A phenylalanine sits on a strand of the photolyase/cryptochrome alpha/beta domain of Xenopus laevis cryptochrome DASH, its aromatic ring among leucines and arginines. It marked the site addressed here by a 79-residue minibinder. Every structure below was predicted, and every verdict on binding was inferred from those models, with nothing measured.

Target sequence: RVIICLLRNDLRLHDNEVLHWAHRNADQIVPLYCFDPRHYVGTHYFNFPKTGPHRLKFLLESVRDLRITLKKKGSNLLLRRGKPEEVIEDLVKQLGNVSAVTLHEEATKEETDVESAVKQACTRLGIKYQTFWGSTL

Starting binder: GLYEQLGQAFRELIRALLEFMDVRPKQVRAVAKRIKAGEKIKNLAAQFSDAEVERAAEKMFSKLDRVKEVEAEIEAANH

Predicted starting complex, target first:
Amino acid sequence: RVIICLLRNDLRLHDNEVLHWAHRNADQIVPLYCFDPRHYVGTHYFNFPKTGPHRLKFLLESVRDLRITLKKKGSNLLLRRGKPEEVIEDLVKQLGNVSAVTLHEEATKEETDVESAVKQACTRLGIKYQTFWGSTL
Amino acid sequence: GLYEQLGQAFRELIRALLEFMDVRPKQVRAVAKRIKAGEKIKNLAAQFSDAEVERAAEKMFSKLDRVKEVEAEIEAANH
Repeated sequence: RVIICLLRNDLRLHDNEVLHWAHRNADQIVPLYCFDPRHYVGTHYFNFPKTGPHRLKFLLESVRDLRITLKKKGSNLLLRRGKPEEVIEDLVKQLGNVSAVTLHEEATKEETDVESAVKQACTRLGIKYQTFWGSTL
Repeated sequence: GLYEQLGQAFRELIRALLEFMDVRPKQVRAVAKRIKAGEKIKNLAAQFSDAEVERAAEKMFSKLDRVKEVEAEIEAANH
């Protein structure tokens, strides 16, 4: 059984409930990060000179660091282009043995729209949608 | 000057990122065929990289390092 772990703002190994749950509930895990073109090509985020680069730089550093760490543990971080729900659906259809998709819930509207789209894809595909929530105050 | 170099380095990073995003991981399809044939794959996630993916990732990360190099030069020049 395979579980896909959709990583977004939780690009870390330590205390990552998504990765821990997936390891306990599947024979294999696929850690996945999606570069969504809507965030990169159609925005002025790339407009120089001074403030836009810091967000992209931090993101890419985080992706590289996690990928290195996962590879050292004999795994990988799969990097794909696309909307997360579309990337996941394509991956599930190709592999054929995916039992669940798991991810952290996020509070922002942009991320709850992604969560809804992924949940709908899981329903169409007949696979489990498993989320985790961080602490609330 | 250094700020022009930073702008160029950042544009090269974005180009390398977009080029990386166009790389199609052939290994997912290859792995899927092996599973359908009944093969047990010991470490599935490790099978999703190939030379093309790794080369594109290394290019992207080298451009990230170039941005960091130019930023360091700007910081040094401001001191």

In the starting model, binder helix 1 ran past that ring, the target's Phe35. Helix 2 lay against target Val30 and Leu78, and helix 3 faced a charged target helix spanning Lys57 to Lys71. Each step applied swaps to the reference, the best design so far.

## Step 1: Positions 20 and 48

Swapping Phe20 to Trp and Phe48 to Tyr was predicted to impair binding. Trp20 kept target Leu79 and added Arg67, but Tyr48 held only target Leu78, losing Val30 and Leu95. A hydroxyl may sit poorly among these aliphatic side chains, though neither swap was tested alone.

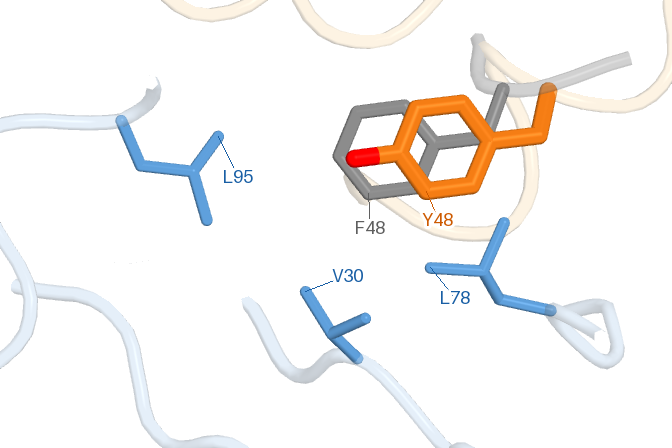
Binder Phe48 to Tyr beside target Val30, Leu78 and Leu95, with the old side chain gray, the new one orange and target residues blue. Throughout, dashed lines are the polar contacts of just the one model drawn; the text follows the consensus of the predictions, so the two can differ.

## Step 2: Positions 3, 17 and 61

With Tyr3 to Asp, Leu17 to Val and Phe61 to Gln, computed binding went down. Asp3 lost a faint contact with target Lys50, and Val17 kept target Phe35 while exchanging Tyr40 for Leu60. Gln61 gained a hydrogen bond to target Arg64, which perhaps could not repay the loss of nonpolar surface.

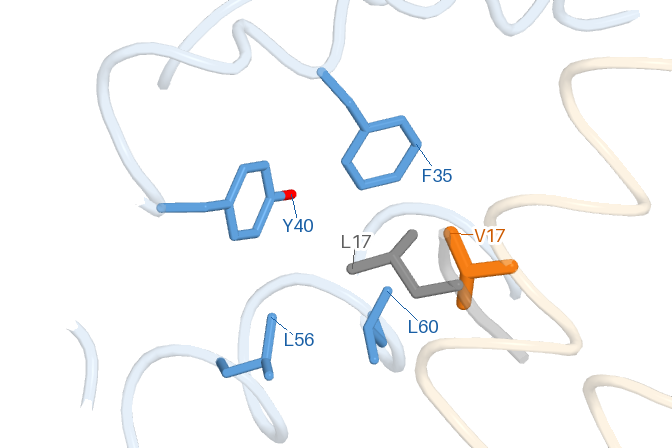
Binder Leu17 to Val among target Phe35, Tyr40, Leu56 and Leu60.

## Step 3: Positions 21 and 28

Met21 to Phe with Val28 to Leu left computed binding about level. Phe21 added target Leu79 and Arg80 to Phe35 and Arg81, while Leu28 kept the valine's partners. Binder Leu17, however, lost target Phe35 and Tyr40, so gains and losses may have cancelled.

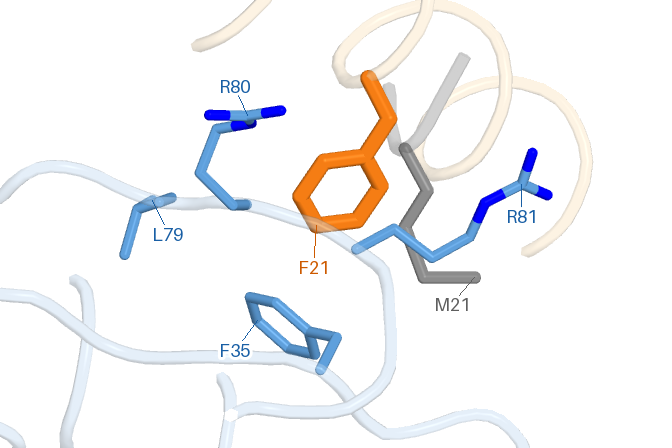
Binder Met21 to Phe with target Phe35, Leu79, Arg80 and Arg81.

## Step 4: Positions 44 and 61

Leu44 to His and Phe61 to Trp were predicted to impair binding. Leu44 had rested on target Val2, Gln28 and Val30, with a backbone hydrogen bond to Gln28. The more polar histidine moved to Ile29, Gly74 and Ser75. Trp61 added target Leu60, but unseating the start of helix 2 plausibly cost more.

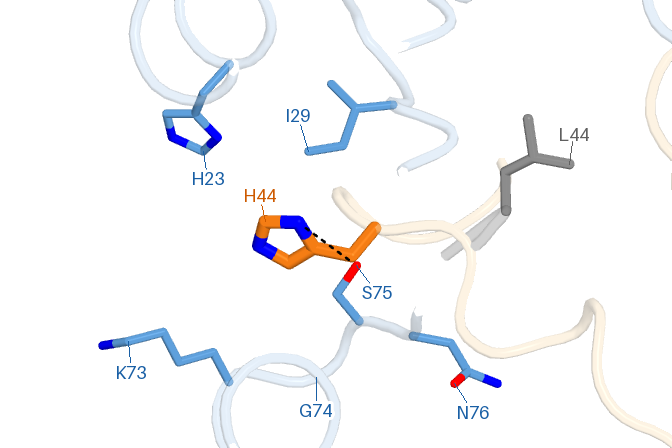
Binder Leu44 to His near target Ile29, Gly74 and Ser75, with the old binder laid onto the new pose.

## Step 5: Positions 21 and 57

Two tryptophan swaps, Met21 to Trp and Ala57 to Trp, sent computed binding down. Trp21 covered target Phe35 and Leu79 through Arg81, and Trp57 reached target Arg64, Arg67 and Leu79. Binder Leu17, Phe48 and Leu64 all lost some packing, suggesting that the bulky rings disturbed the surrounding fit.

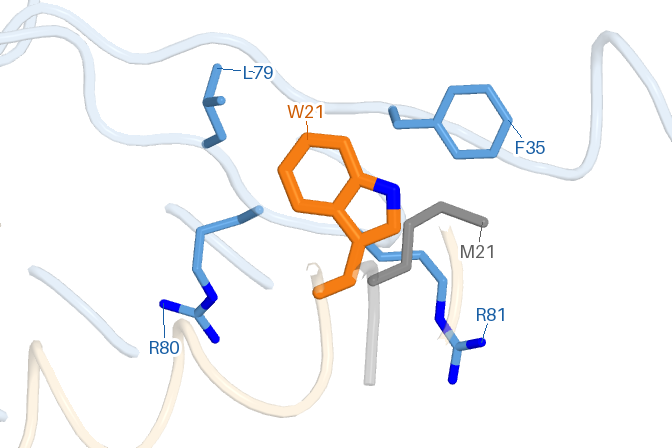
Binder Met21 to Trp with target Phe35, Leu79, Arg80 and Arg81.

## Step 6: Positions 21 and 60

After Met21 to Gln and Met60 to Ile, computed binding hardly moved. Polar Gln21 left target Phe35 and only grazed Arg81. Ile60 settled against target Phe35 and Leu60, where methionine had merely brushed Leu60, so helix 3 may have made up for helix 1.

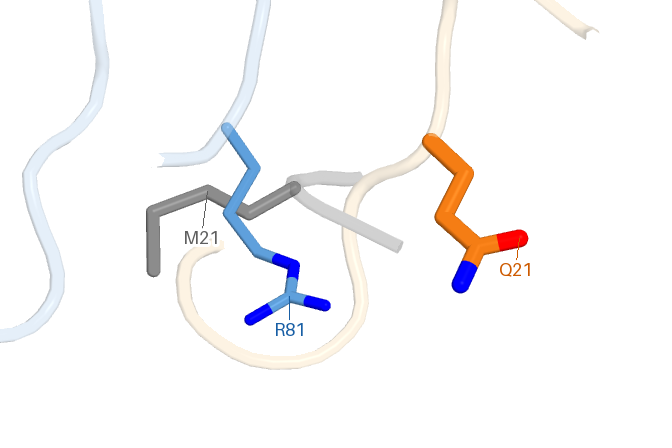
Binder Met21 to Gln near target Arg81, with the old binder laid onto the new pose.

## Step 7: Positions 6, 44 and 49

Leu6 to Tyr, Leu44 to Tyr and Ser49 to Gln made little difference to predicted binding. Unlike histidine, Tyr44 preserved the packing on target Val2 and Gln28 and the backbone bond, losing Val30 but gaining a hydrogen bond to Asn97. Tyr6 and Gln49 only skimmed the target.

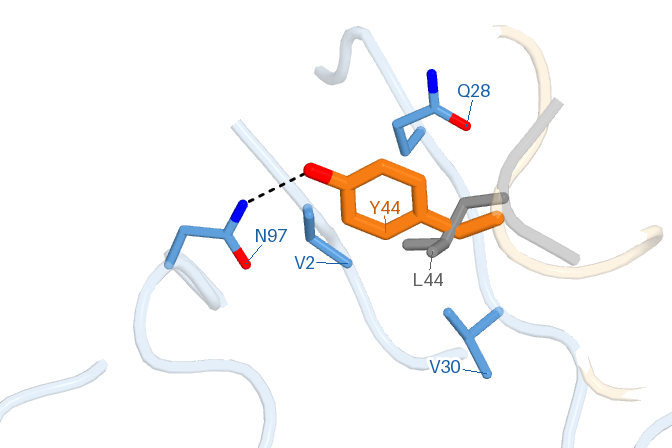
Binder Leu44 to Tyr beside target Val2, Gln28, Val30 and Asn97.

## Step 8: Positions 13, 36 and 64

Leu13 to Met, Lys36 to Gln and Leu64 to Trp were predicted to impair binding severely. Met13 added target Leu56, and Gln36 stayed peripheral. Trp64 hydrogen-bonded to target Glu61 but lost Leu60, and binder Lys68 lost its salt bridge to that glutamate. The indole may have been too large to fit between the helices.

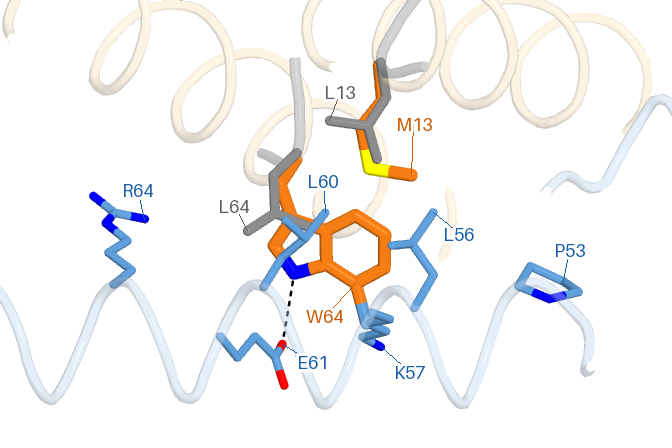
Binder Leu64 to Trp and Leu13 to Met by target Leu56, Lys57, Leu60 and Glu61.

## Step 9: Positions 22, 42 and 57

With Asp22 to Ile, Lys42 to Gly and Ala57 to Tyr, computed binding fell. Ile22 still grazed target Arg81, and Gly42 kept the backbone bond to target Gln28. Tyr57 reached target Arg67 and Leu79, while binder Phe48 lost target Leu95. That echoed step 5 and hinted that position 57 had little room for a ring.

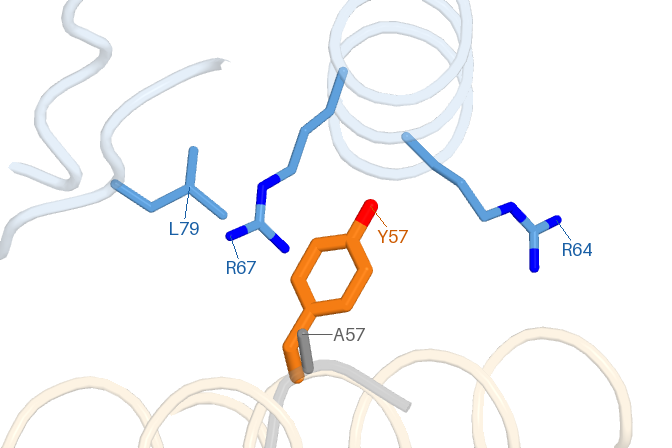
Binder Ala57 to Tyr near target Arg64, Arg67 and Leu79.

## Step 10: Positions 24, 37 and 48

Arg24 to Glu, Ala37 to Ser and Phe48 to Met were predicted to improve binding, and all three entered the reference. Positions 24 and 37 had no stable target contact before or after, and Met48 kept target Val30, Leu78 and Leu95, so direct contacts did not explain the gain. Glutamate might better suit this arginine-rich surface. Elsewhere, binder Glu58 gained a salt bridge to target Arg67.

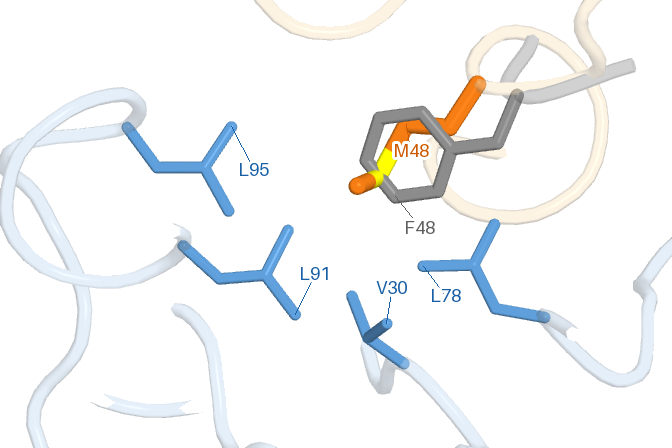
Binder Phe48 to Met among target Val30, Leu78, Leu91 and Leu95.

## Step 11: Positions 8, 21 and 68

Gln8 to Ala, Met21 to Leu and Lys68 to Asp lowered computed binding. Position 8 stayed off the interface, and Leu21 traded target Pro37 and Tyr40 for Phe35. Asp68 paired with target Lys57 but put negative charge beside Glu61, the lysine's former partner, a likely source of repulsion.

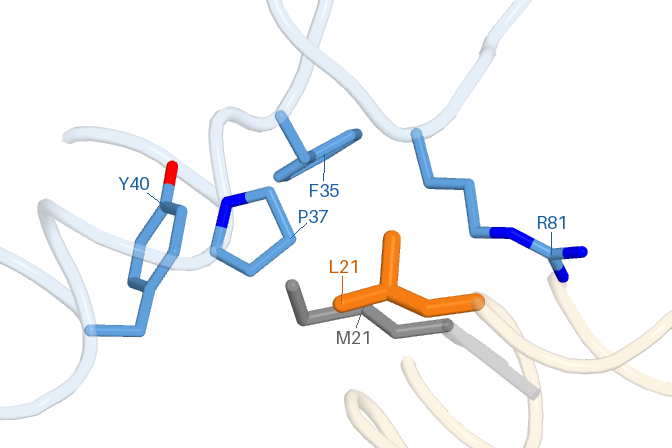
Binder Met21 to Leu with target Phe35, Pro37, Tyr40 and Arg81.

## Step 12: Positions 42 and 61

On swapping Lys42 to His and Phe61 to Gln, computed binding dropped steeply. Either residue at 42 only brushed target Gln28. Phe61 had lain against target Arg64 and Arg67, whereas Gln61 lost both Arg67 and a backbone bond to Arg64. Aromatic rings pack well on arginine, making this the likelier culprit, consistent with step 2.

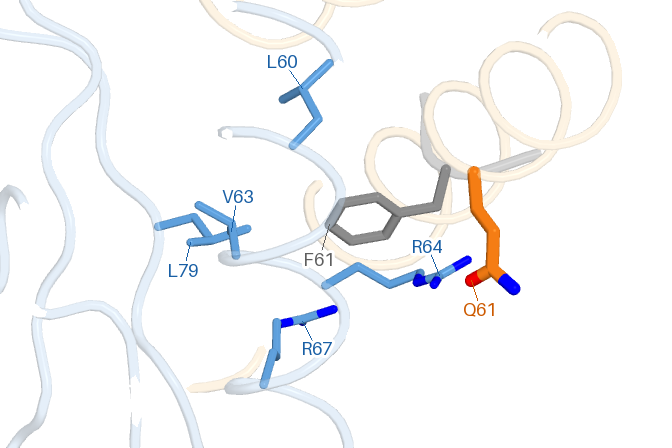
Binder Phe61 to Gln by target Leu60, Arg64 and Arg67.

## Step 13: Positions 10 and 49

Phe10 to Trp together with Ser49 to Tyr was predicted to impair binding. Trp10 extended from target Pro53 to the target's Phe48 and Leu56, and Tyr49 met target Lys71. Binder Val28 meanwhile came away from target Leu91 and Gln94, so the added bulk may have shifted the pose.

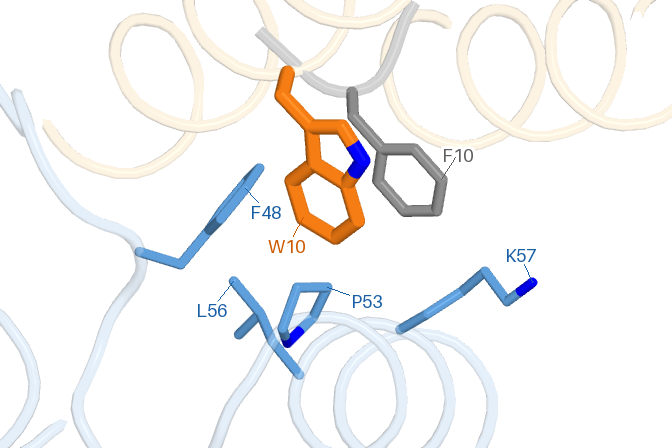
Binder Phe10 to Trp beside target Phe48, Pro53, Leu56 and Lys57.

## Step 14: Positions 20 and 28

With Phe20 to Met and Val28 to Leu, computed binding went up slightly, and this became the reference. Met20 kept target Phe35 but lost Leu79, while the longer Leu28 added target Leu95 to Leu91 and Gln94. That reach may have helped, although the same swap brought no net gain in step 3. Binder Asp22 also formed a salt bridge with target Arg81.

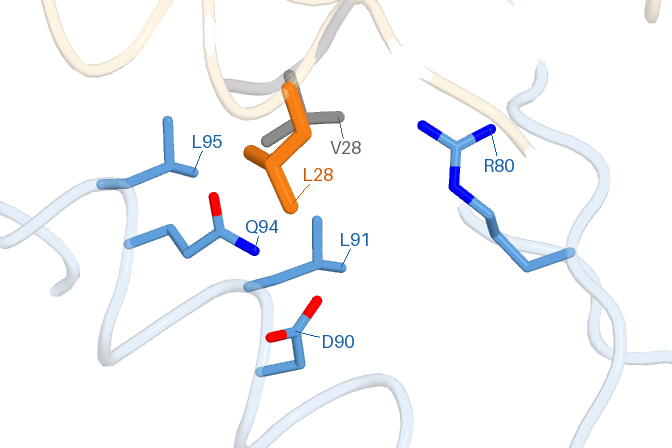
Binder Val28 to Leu near target Leu91, Gln94 and Leu95.

## Step 15: Positions 21 and 48

Met21 to Leu and Met48 to Phe left predicted binding essentially unchanged. Leu21 exchanged target Pro37 and Tyr40 for Leu79 and Arg80, and the restored Phe48 regained target Leu95. Both sites seemed to tolerate these hydrophobic alternatives, though opposing effects could not be excluded.

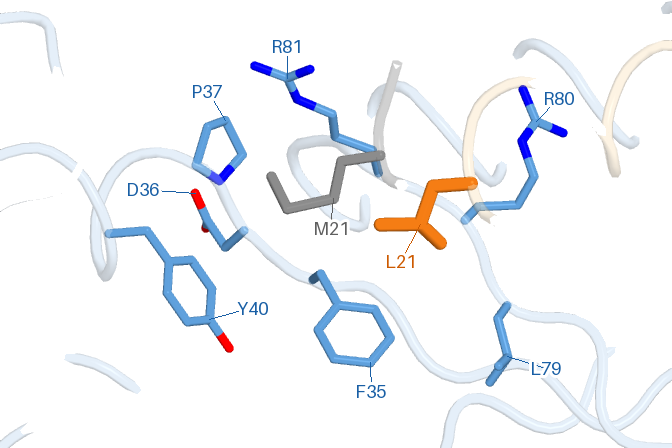
Binder Met21 to Leu among target Phe35, Pro37, Tyr40, Leu79 and Arg81.

## Step 16: Positions 31, 48 and 54

Val31 to Phe, Met48 to Leu and Glu54 to Ile were predicted to impair binding greatly. Phe31 lost a light touch on target Leu95, while Leu48 covered target Val30, Leu78 and Leu95. Ile54 forfeited salt bridges to target Arg67 and Lys71 and a hydrogen bond to Asn76, probably the main cost.

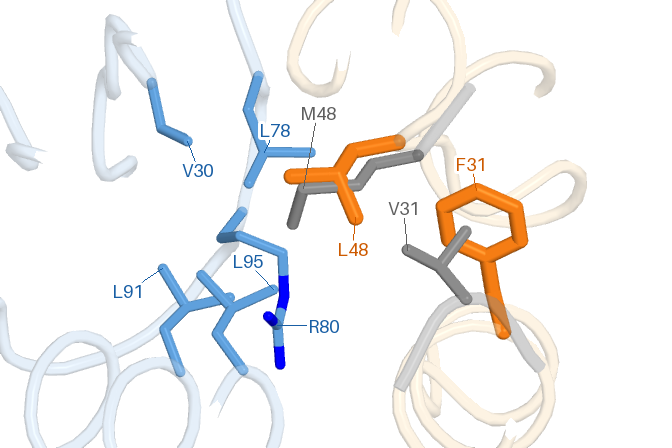
Binder Met48 to Leu and Val31 to Phe with target Val30, Leu78 and Leu95.

## Step 17: Positions 20 and 25

Met20 to Phe and Pro25 to Ala raised computed binding, and both were carried into the reference. Phe20 met target Leu79 in place of Phe35. Ala25 touched target Arg80 more lightly than proline had, but binder Met21 now reached that arginine and target Leu79. Removing proline may have let helix 1 settle, though the swaps were not tested separately.

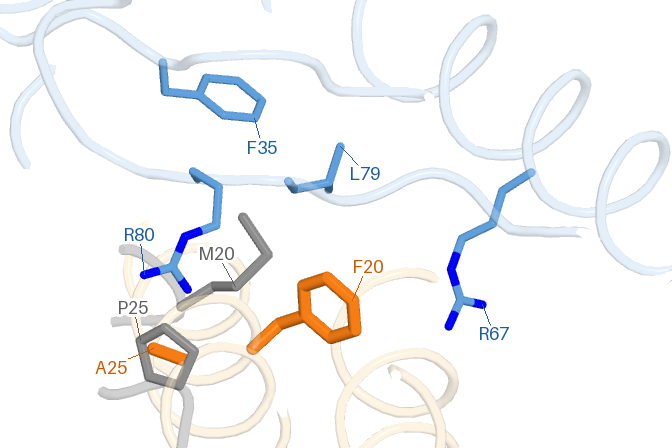
Binder Met20 to Phe and Pro25 to Ala by target Phe35, Arg67, Leu79 and Arg80.

## Step 18: Positions 10 and 28

After Phe10 to Tyr and Leu28 to Val, computed binding held steady, and the reference stood. Tyr10 hydrogen-bonded to the backbone of target Pro53 and added the target's Phe48 and Lys57. Val28 exchanged target Leu91 and Gln94 for Leu78, and binder Asn43 and Ser49 lost hydrogen bonds, possibly offsetting the gain.

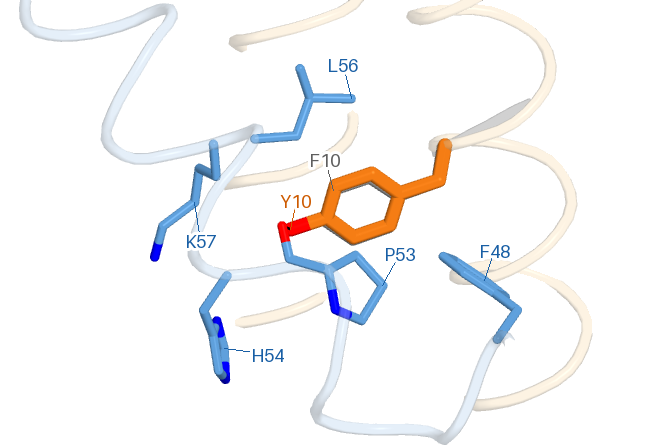
Binder Phe10 to Tyr beside target Phe48, Pro53 and Lys57.

## The resulting design

The best design came from step 17 and was predicted to bind far better than the start. It carried Arg24 to Glu, Pro25 to Ala, Val28 to Leu, Ala37 to Ser and Phe48 to Met. In its confidently modelled interface, Glu24 now lay against target Leu78 and hydrogen-bonded to the backbone of Leu79.

Final binder: GLYEQLGQAFRELIRALLEFMDVEAKQLRAVAKRIKSGEKIKNLAAQMSDAEVERAAEKMFSKLDRVKEVEAEIEAANH

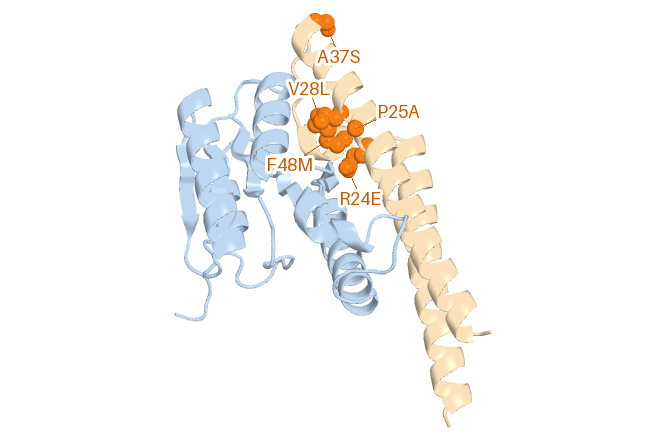
The whole final complex, with the target pale blue, the binder pale orange and side chains that differ from the start as orange spheres.

## What this target wants

Along helix 1, the predictions favored hydrophobic side chains at 10, 13, 17, 20 and 21, covering target Pro53, Leu60, Phe35 and Leu79, although position 21 tolerated several substitutes. Glu24, Ala25 and Leu28 each arrived with a computed gain, always alongside other swaps.

In the binder's middle, the models favored backbone hydrogen bonds from residues 41 to 44 to target Gln28, which leucine or tyrosine at 44 preserved, and a nonpolar methionine or phenylalanine at 48 against target Leu78. On helix 3 they favored Phe61 on target Arg64 and Leu64 on target Leu60, framed by complementary charges: binder Glu54 with target Arg67 and Lys71, Asp65 with target Arg64, Lys68 with target Glu61, and Glu71 with target Lys57.

The predictions disfavored designs that removed the charge at 54 or reversed it at 68, placed histidine at 44, tyrosine at 48 or glutamine at 61, or put large rings at 57 or 64. Every step that introduced tryptophan lowered computed binding despite new contacts, so the models appeared to reward close fit and matched charge over added bulk.